The surface this nanobody covers on the ferric uptake regulation protein of Gammaproteobacteria is mostly helical. It takes in the target's N-terminus and first helix, parts of two further helices, and the loops that follow them.

The target sequence is MDAKLSFRQQVIDKLTDHNITATKQRVEIGLCLFDCDQHVTADQLQERVNKSGGEASKATIYNTLGLFAKKGLLREVVIDPTKLVYDTNTSTHHHIYNLDSGELQDITAGEVGLNKLPELGENLEVEDVDIIIRVRNKD

The starting nanobody is QVQLQESGGGLVQAGGSLRLSCAASGSDFGIKAAGWYRQAPGKQRELVAVIIPRSTKYADSVKGRFTISRDNAKNTVYLQMDSLRPEDTAVYYCNAAFSLISDEEYWGQGTQVTVSS

Residues are numbered sequentially along each chain, not by an antibody scheme. Every structure and outcome here is a model's prediction, untested by experiment.

Q: The binder's Ala33, in CDR1, only grazes the target's Ala3 and Lys4. Is A33F a neutral change as far as predicted binding goes?

A: No, it's beneficial, and we carry it forward. Phe33 packs against the target's Met1, Ala3, Lys4 and Phe7, probably filling space that alanine leaves empty. The binder's framework Tyr37 also gains packing and hydrogen bonding with target Asp2, although binder Phe29, Arg54 and Leu100 give up contacts.

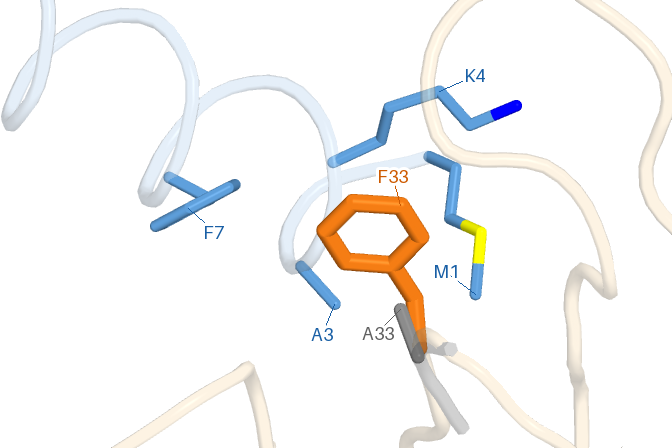
A33F beside target Met1, Ala3, Lys4 and Phe7, with the old side chain gray, the new one orange and the target's residues blue. Each close-up shows one of several predicted models, with close polar atoms joined by dashes; the text follows the consensus of the predictions, so the two can differ.

Q: In CDR3, Ile101 lies against the target's Glu28, Cys32, Val49, Ser52, Gly53 and Gly54, and forms a backbone hydrogen bond with Ser52. What is the expected affinity change for I101M?

A: A large decrease. The mutant has no reliable bound structure, so we cannot inspect its contacts. Methionine is also hydrophobic, which suggests that this site needs isoleucine's compact, branched shape.

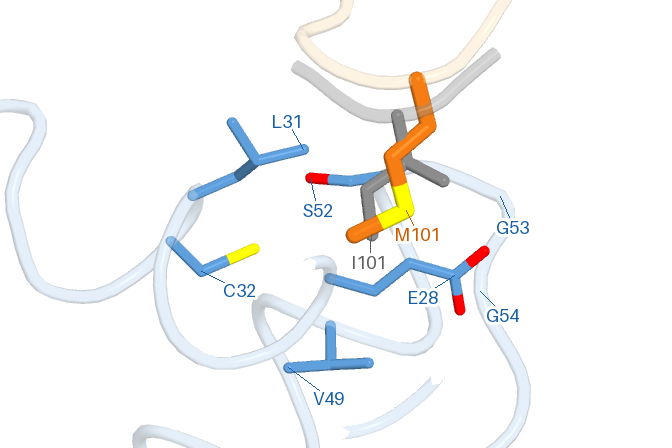
I101M among target Glu28, Leu31, Cys32, Val49 and Ser52.

Q: Ile51, in CDR2, hardly reaches the target's Ala3. Relative to the best design so far, is I51L predicted to be a tighter or a looser binder?

A: Tighter, and Leu51 stays. It remains just as marginal to the interface, so the contacts don't explain the gain.

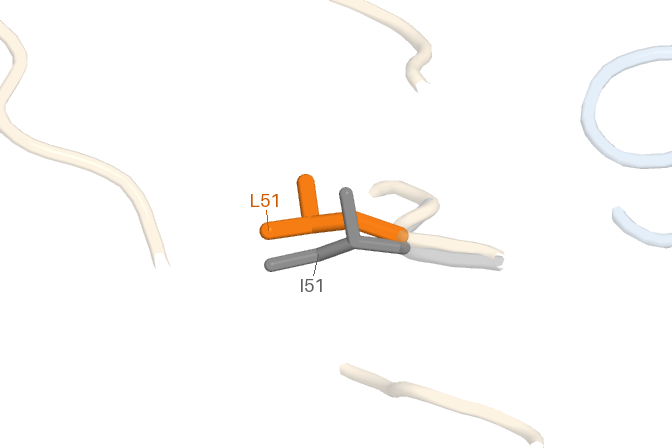
I51L, with no target residue near enough to be drawn.

Q: Asn95, at the base of CDR3, rests against the target's Met1. What is your call on N95R: keep, cut, or indifferent?

A: Cut; predicted binding worsens sharply. Arg95 merely brushes target Asp2, forming no salt bridge. Binder Glu105 gains contact with target Lys4, but Phe33 loses target Met1, and Tyr37 loses packing and a hydrogen bond with target Asp2. The long side chain probably crowds the target's N-terminus out of place.

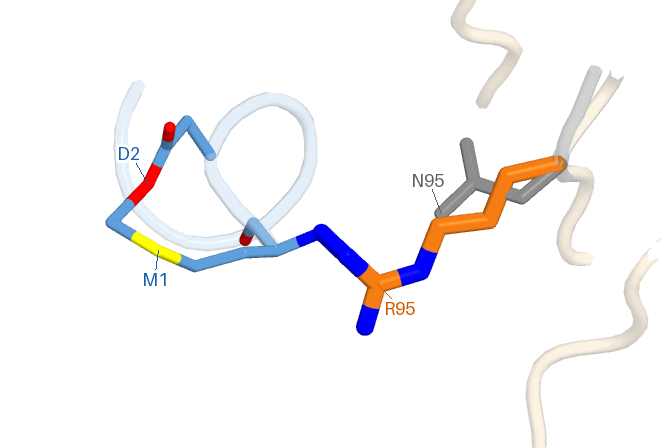
N95R beside target Met1 and Asp2.

Q: Glu105, in CDR3, also leans on the target's Met1. Would you expect the E105R mutant to bind less or more avidly than the best design so far?

A: Far less avidly, by prediction. Arg105 does form a salt bridge with target Asp2, and binder Leu47 and Lys57 pick up target Met1. Yet the binder's Phe33 and Tyr37 lose the same contacts as with N95R. A new charge pair apparently cannot pay for rearranging this corner.

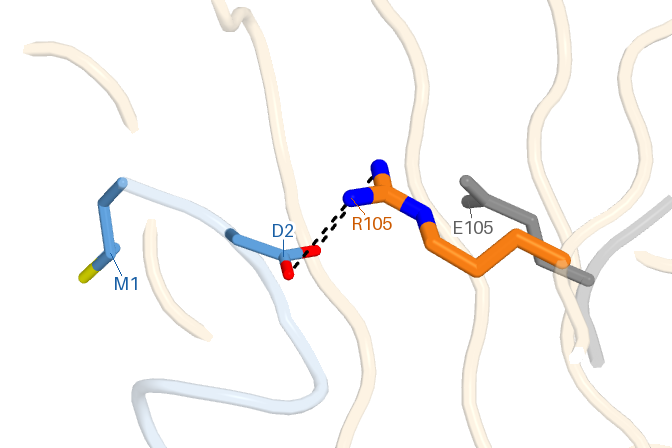
E105R beside target Met1 and Asp2.

Q: Return to the binder's Ile101, seated among target Glu28, Cys32, Val49 and the stretch from Ser52 to Gly54. Is I101S neutral for predicted binding?

A: No, it's strongly detrimental, and no convincing complex emerges. Small, polar serine presumably leaves the site underfilled. Taken with methionine, it suggests that both nonpolar bulk and shape matter here.

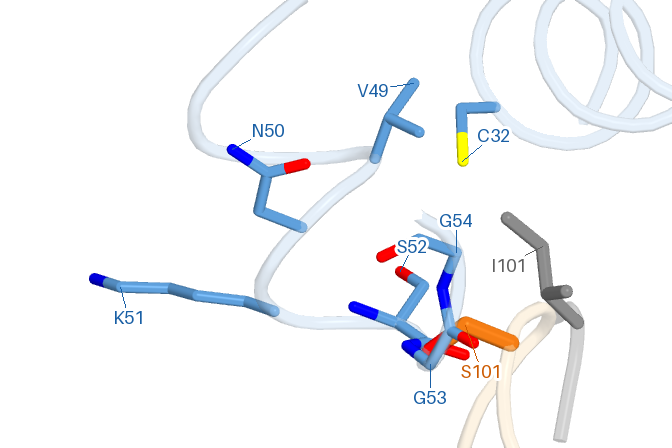
I101S laid onto the earlier design's pose, near target Cys32 and Val49 through Gly54.

Q: Pro53, in CDR2, touches the target's Phe7 and Asp35. What is the expected affinity change for P53Y?

A: A large decrease, with no dependable placement of the binder. Proline restricts the backbone and may hold this turn in shape, while tyrosine may simply be too big. This mutant cannot separate the two explanations.

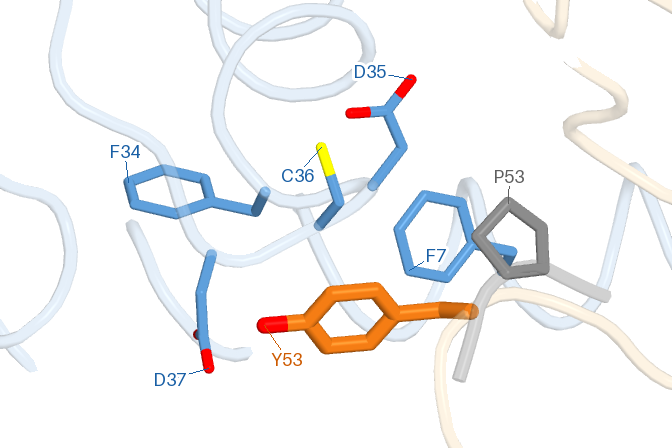
P53Y near target Phe7 and Phe34 through Asp37.

Q: The binder's Phe33 sits against target Met1, Ala3, Lys4 and Phe7. Is F33V modelled as a tighter or a looser binder than the best design so far?

A: Much looser. Val33 keeps only Ala3 and Lys4, and binder Tyr37 and Leu47 lose contacts with target Asp2. Gains elsewhere, including a salt bridge from binder Lys32 to target Asp35, do not compensate. Valine seems too short to span from Met1 to Phe7.

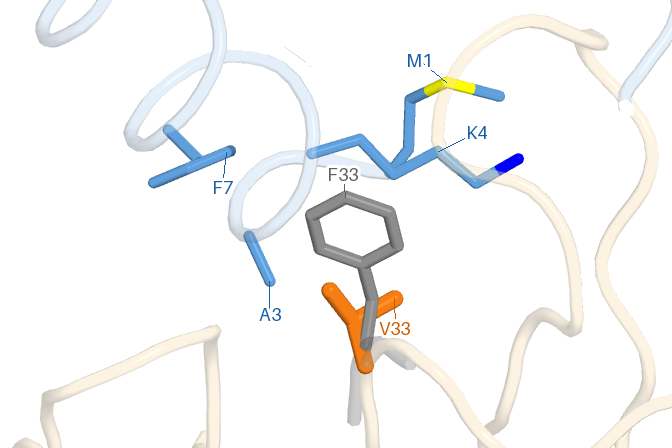
F33V beside target Met1, Ala3, Lys4 and Phe7.

Q: Ile52, in CDR2, contacts the target's Ala3 and Phe7. Give me a call on I52N: keep, cut, or indifferent?

A: Keep; predicted binding improves, and we build on this mutant. Asn52 stays against Phe7 and hydrogen-bonds to target Ser6, which binder Lys57 releases. Binder Arg54 trades packing against target Asp35 for Phe7, and regains a hydrogen bond to the backbone of target Phe34. An amide plausibly suits a spot where a hydroxyl lies beside an aromatic ring.

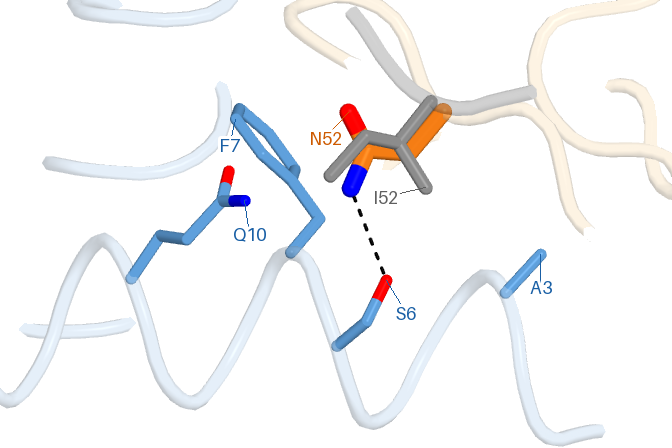
I52N near target Ala3, Ser6, Phe7 and Gln10.

Q: That same CDR2 Arg54 now lies along target Phe7 and Cys36, bonds to the Phe34 backbone and forms a salt bridge with Asp37. Is R54N predicted to bind less or more avidly than the best design so far?

A: Less avidly. Asn54 preserves the hydrogen bond but neither the packing nor the salt bridge, and binder Leu100 loses target Leu31. Arginine's reach and charge probably both contribute.

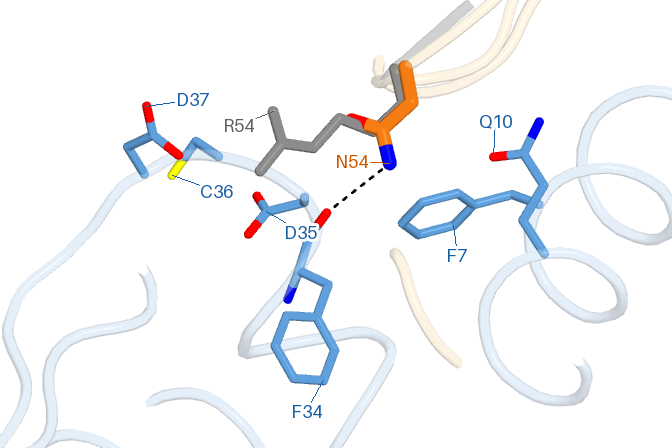
R54N near target Phe7, Gln10 and Phe34 through Asp37.

Q: The binder's Asn95 still rests against target Met1. Is N95W a neutral change for modelled binding?

A: No, it's very detrimental. Trp95 touches target Met1 and Ala3, but binder Phe33 loses Met1, Tyr37 loses a hydrogen bond to target Asp2, and Leu47 parts from Asp2. As with arginine, a larger residue here appears to disrupt its neighbours' contacts.

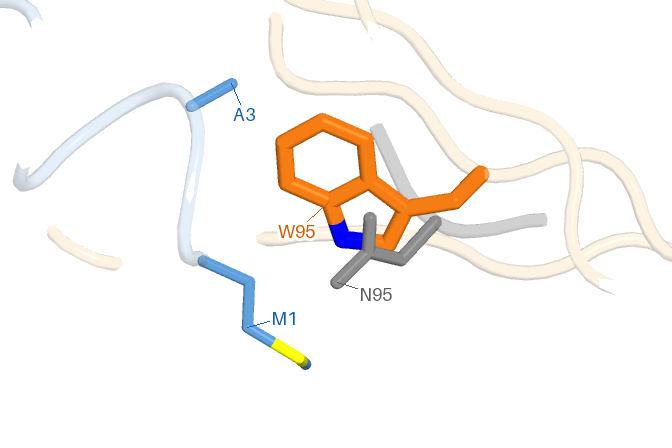
N95W beside target Met1 and Ala3.

Q: F33Y adds a hydroxyl to the binder ring that meets target Met1, Ala3, Lys4 and Phe7. What is the expected affinity change?

A: A large decrease, and the binder can no longer be placed with confidence. The ring's tip may have no room for a hydroxyl, or no partner to repay the cost of burying it.

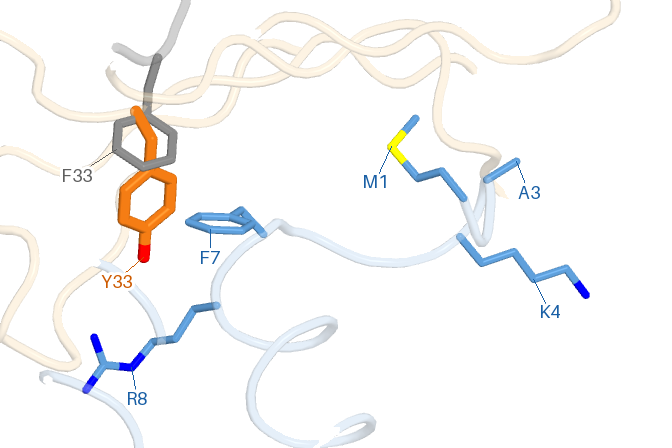
F33Y near target Met1, Ala3, Lys4, Phe7 and Arg8.

Q: Next door in CDR1, Ala34 makes only glancing contact with target Met1 and Ala3. Is A34F predicted to be tighter or looser than the best design so far?

A: Far looser, with no trustworthy bound arrangement. This position usually points into a nanobody's core, so a ring could distort the fold that supports Phe33. A small residue does not always mark a vacancy.

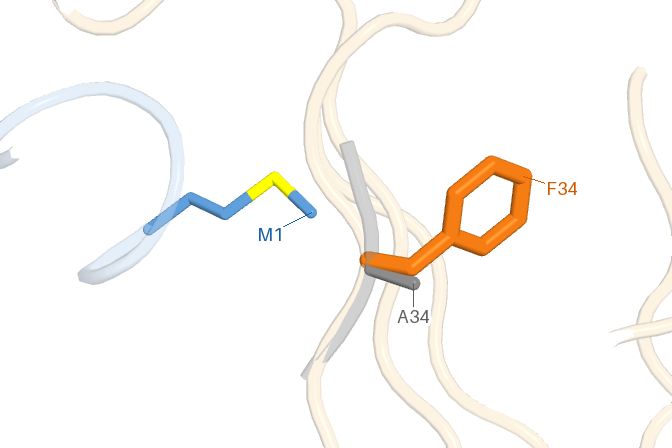
A34F laid onto the earlier design's pose, near target Met1.

Q: Ser99, in CDR3, skims the target's Lys4 and Ser52. Your call on S99D: keep, cut, or indifferent?

A: Indifferent; predicted binding is about flat, and Ser99 stays. Asp99 forms a salt bridge with Lys4 and packs against Ser52, but the cost of stripping water from the charges may cancel the benefit.

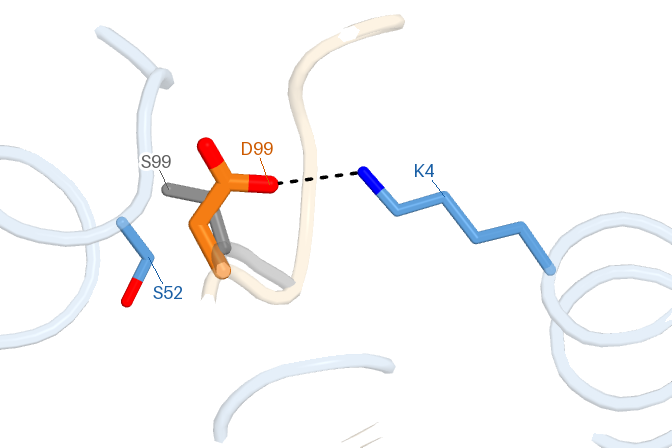
S99D beside target Lys4 and Ser52.

Q: The binder's Leu51 scarcely meets target Ala3. Can you tell me whether L51N is expected to bind less or more avidly than the best design so far?

A: Less avidly. Asn51 also only grazes Ala3, while binder Leu47 loses contact with target Asp2. Since isoleucine, leucine and asparagine fare differently with so little direct contact, this position may act through the nanobody's internal packing.

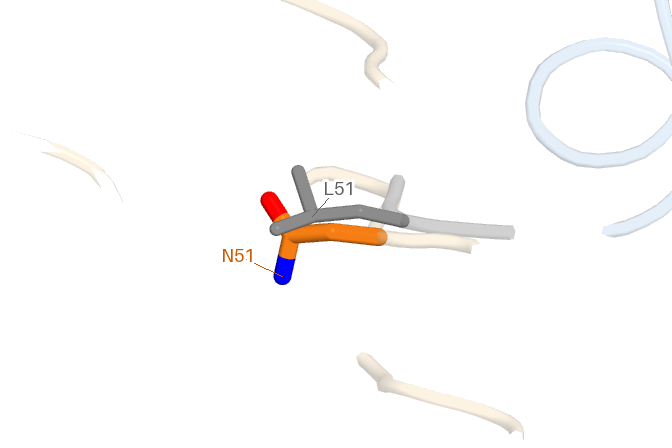
L51N, with no target residue close enough to be shown.

The overall best design is A33F+I51L+I52N, predicted to bind far better than the starting nanobody, with a confidently modelled interface.

Its sequence is QVQLQESGGGLVQAGGSLRLSCAASGSDFGIKFAGWYRQAPGKQRELVAVLNPRSTKYADSVKGRFTISRDNAKNTVYLQMDSLRPEDTAVYYCNAAFSLISDEEYWGQGTQVTVSS

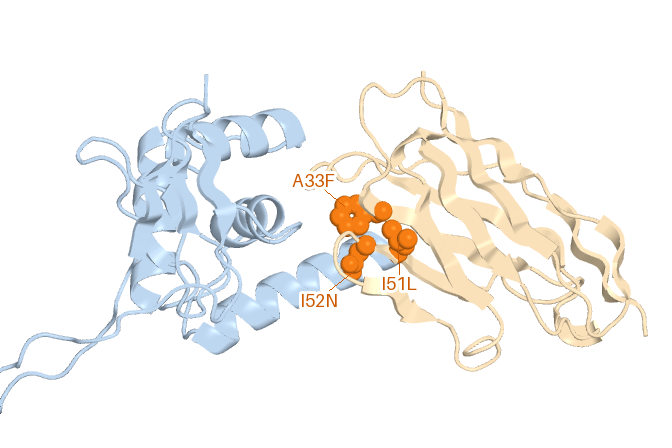
The whole final complex, with the target pale blue, the binder pale orange and the side chains of A33F+I51L+I52N as orange spheres.

So what does this target want from a binder? At its N-terminus and first helix, the predictions favor phenylalanine at binder position 33, reaching from target Met1 to Phe7, over alanine, valine or tyrosine. Around it, they favor keeping binder Tyr37 and Leu47 on target Asp2, and binder Asn95 and Glu105 on target Met1.

In CDR2, they favor leucine at 51, asparagine at 52 to meet target Ser6, proline at 53, and arginine at 54 to reach target Asp37. In CDR3, they favor branched, hydrophobic isoleucine at 101, against target Cys32 and Val49, while position 99 accepts serine or aspartate.

The predictions argue against bulk at binder positions 34, 53 and 95, and against arginine at 105. More generally, they discourage adding a salt bridge at the expense of the packing around the target's N-terminus.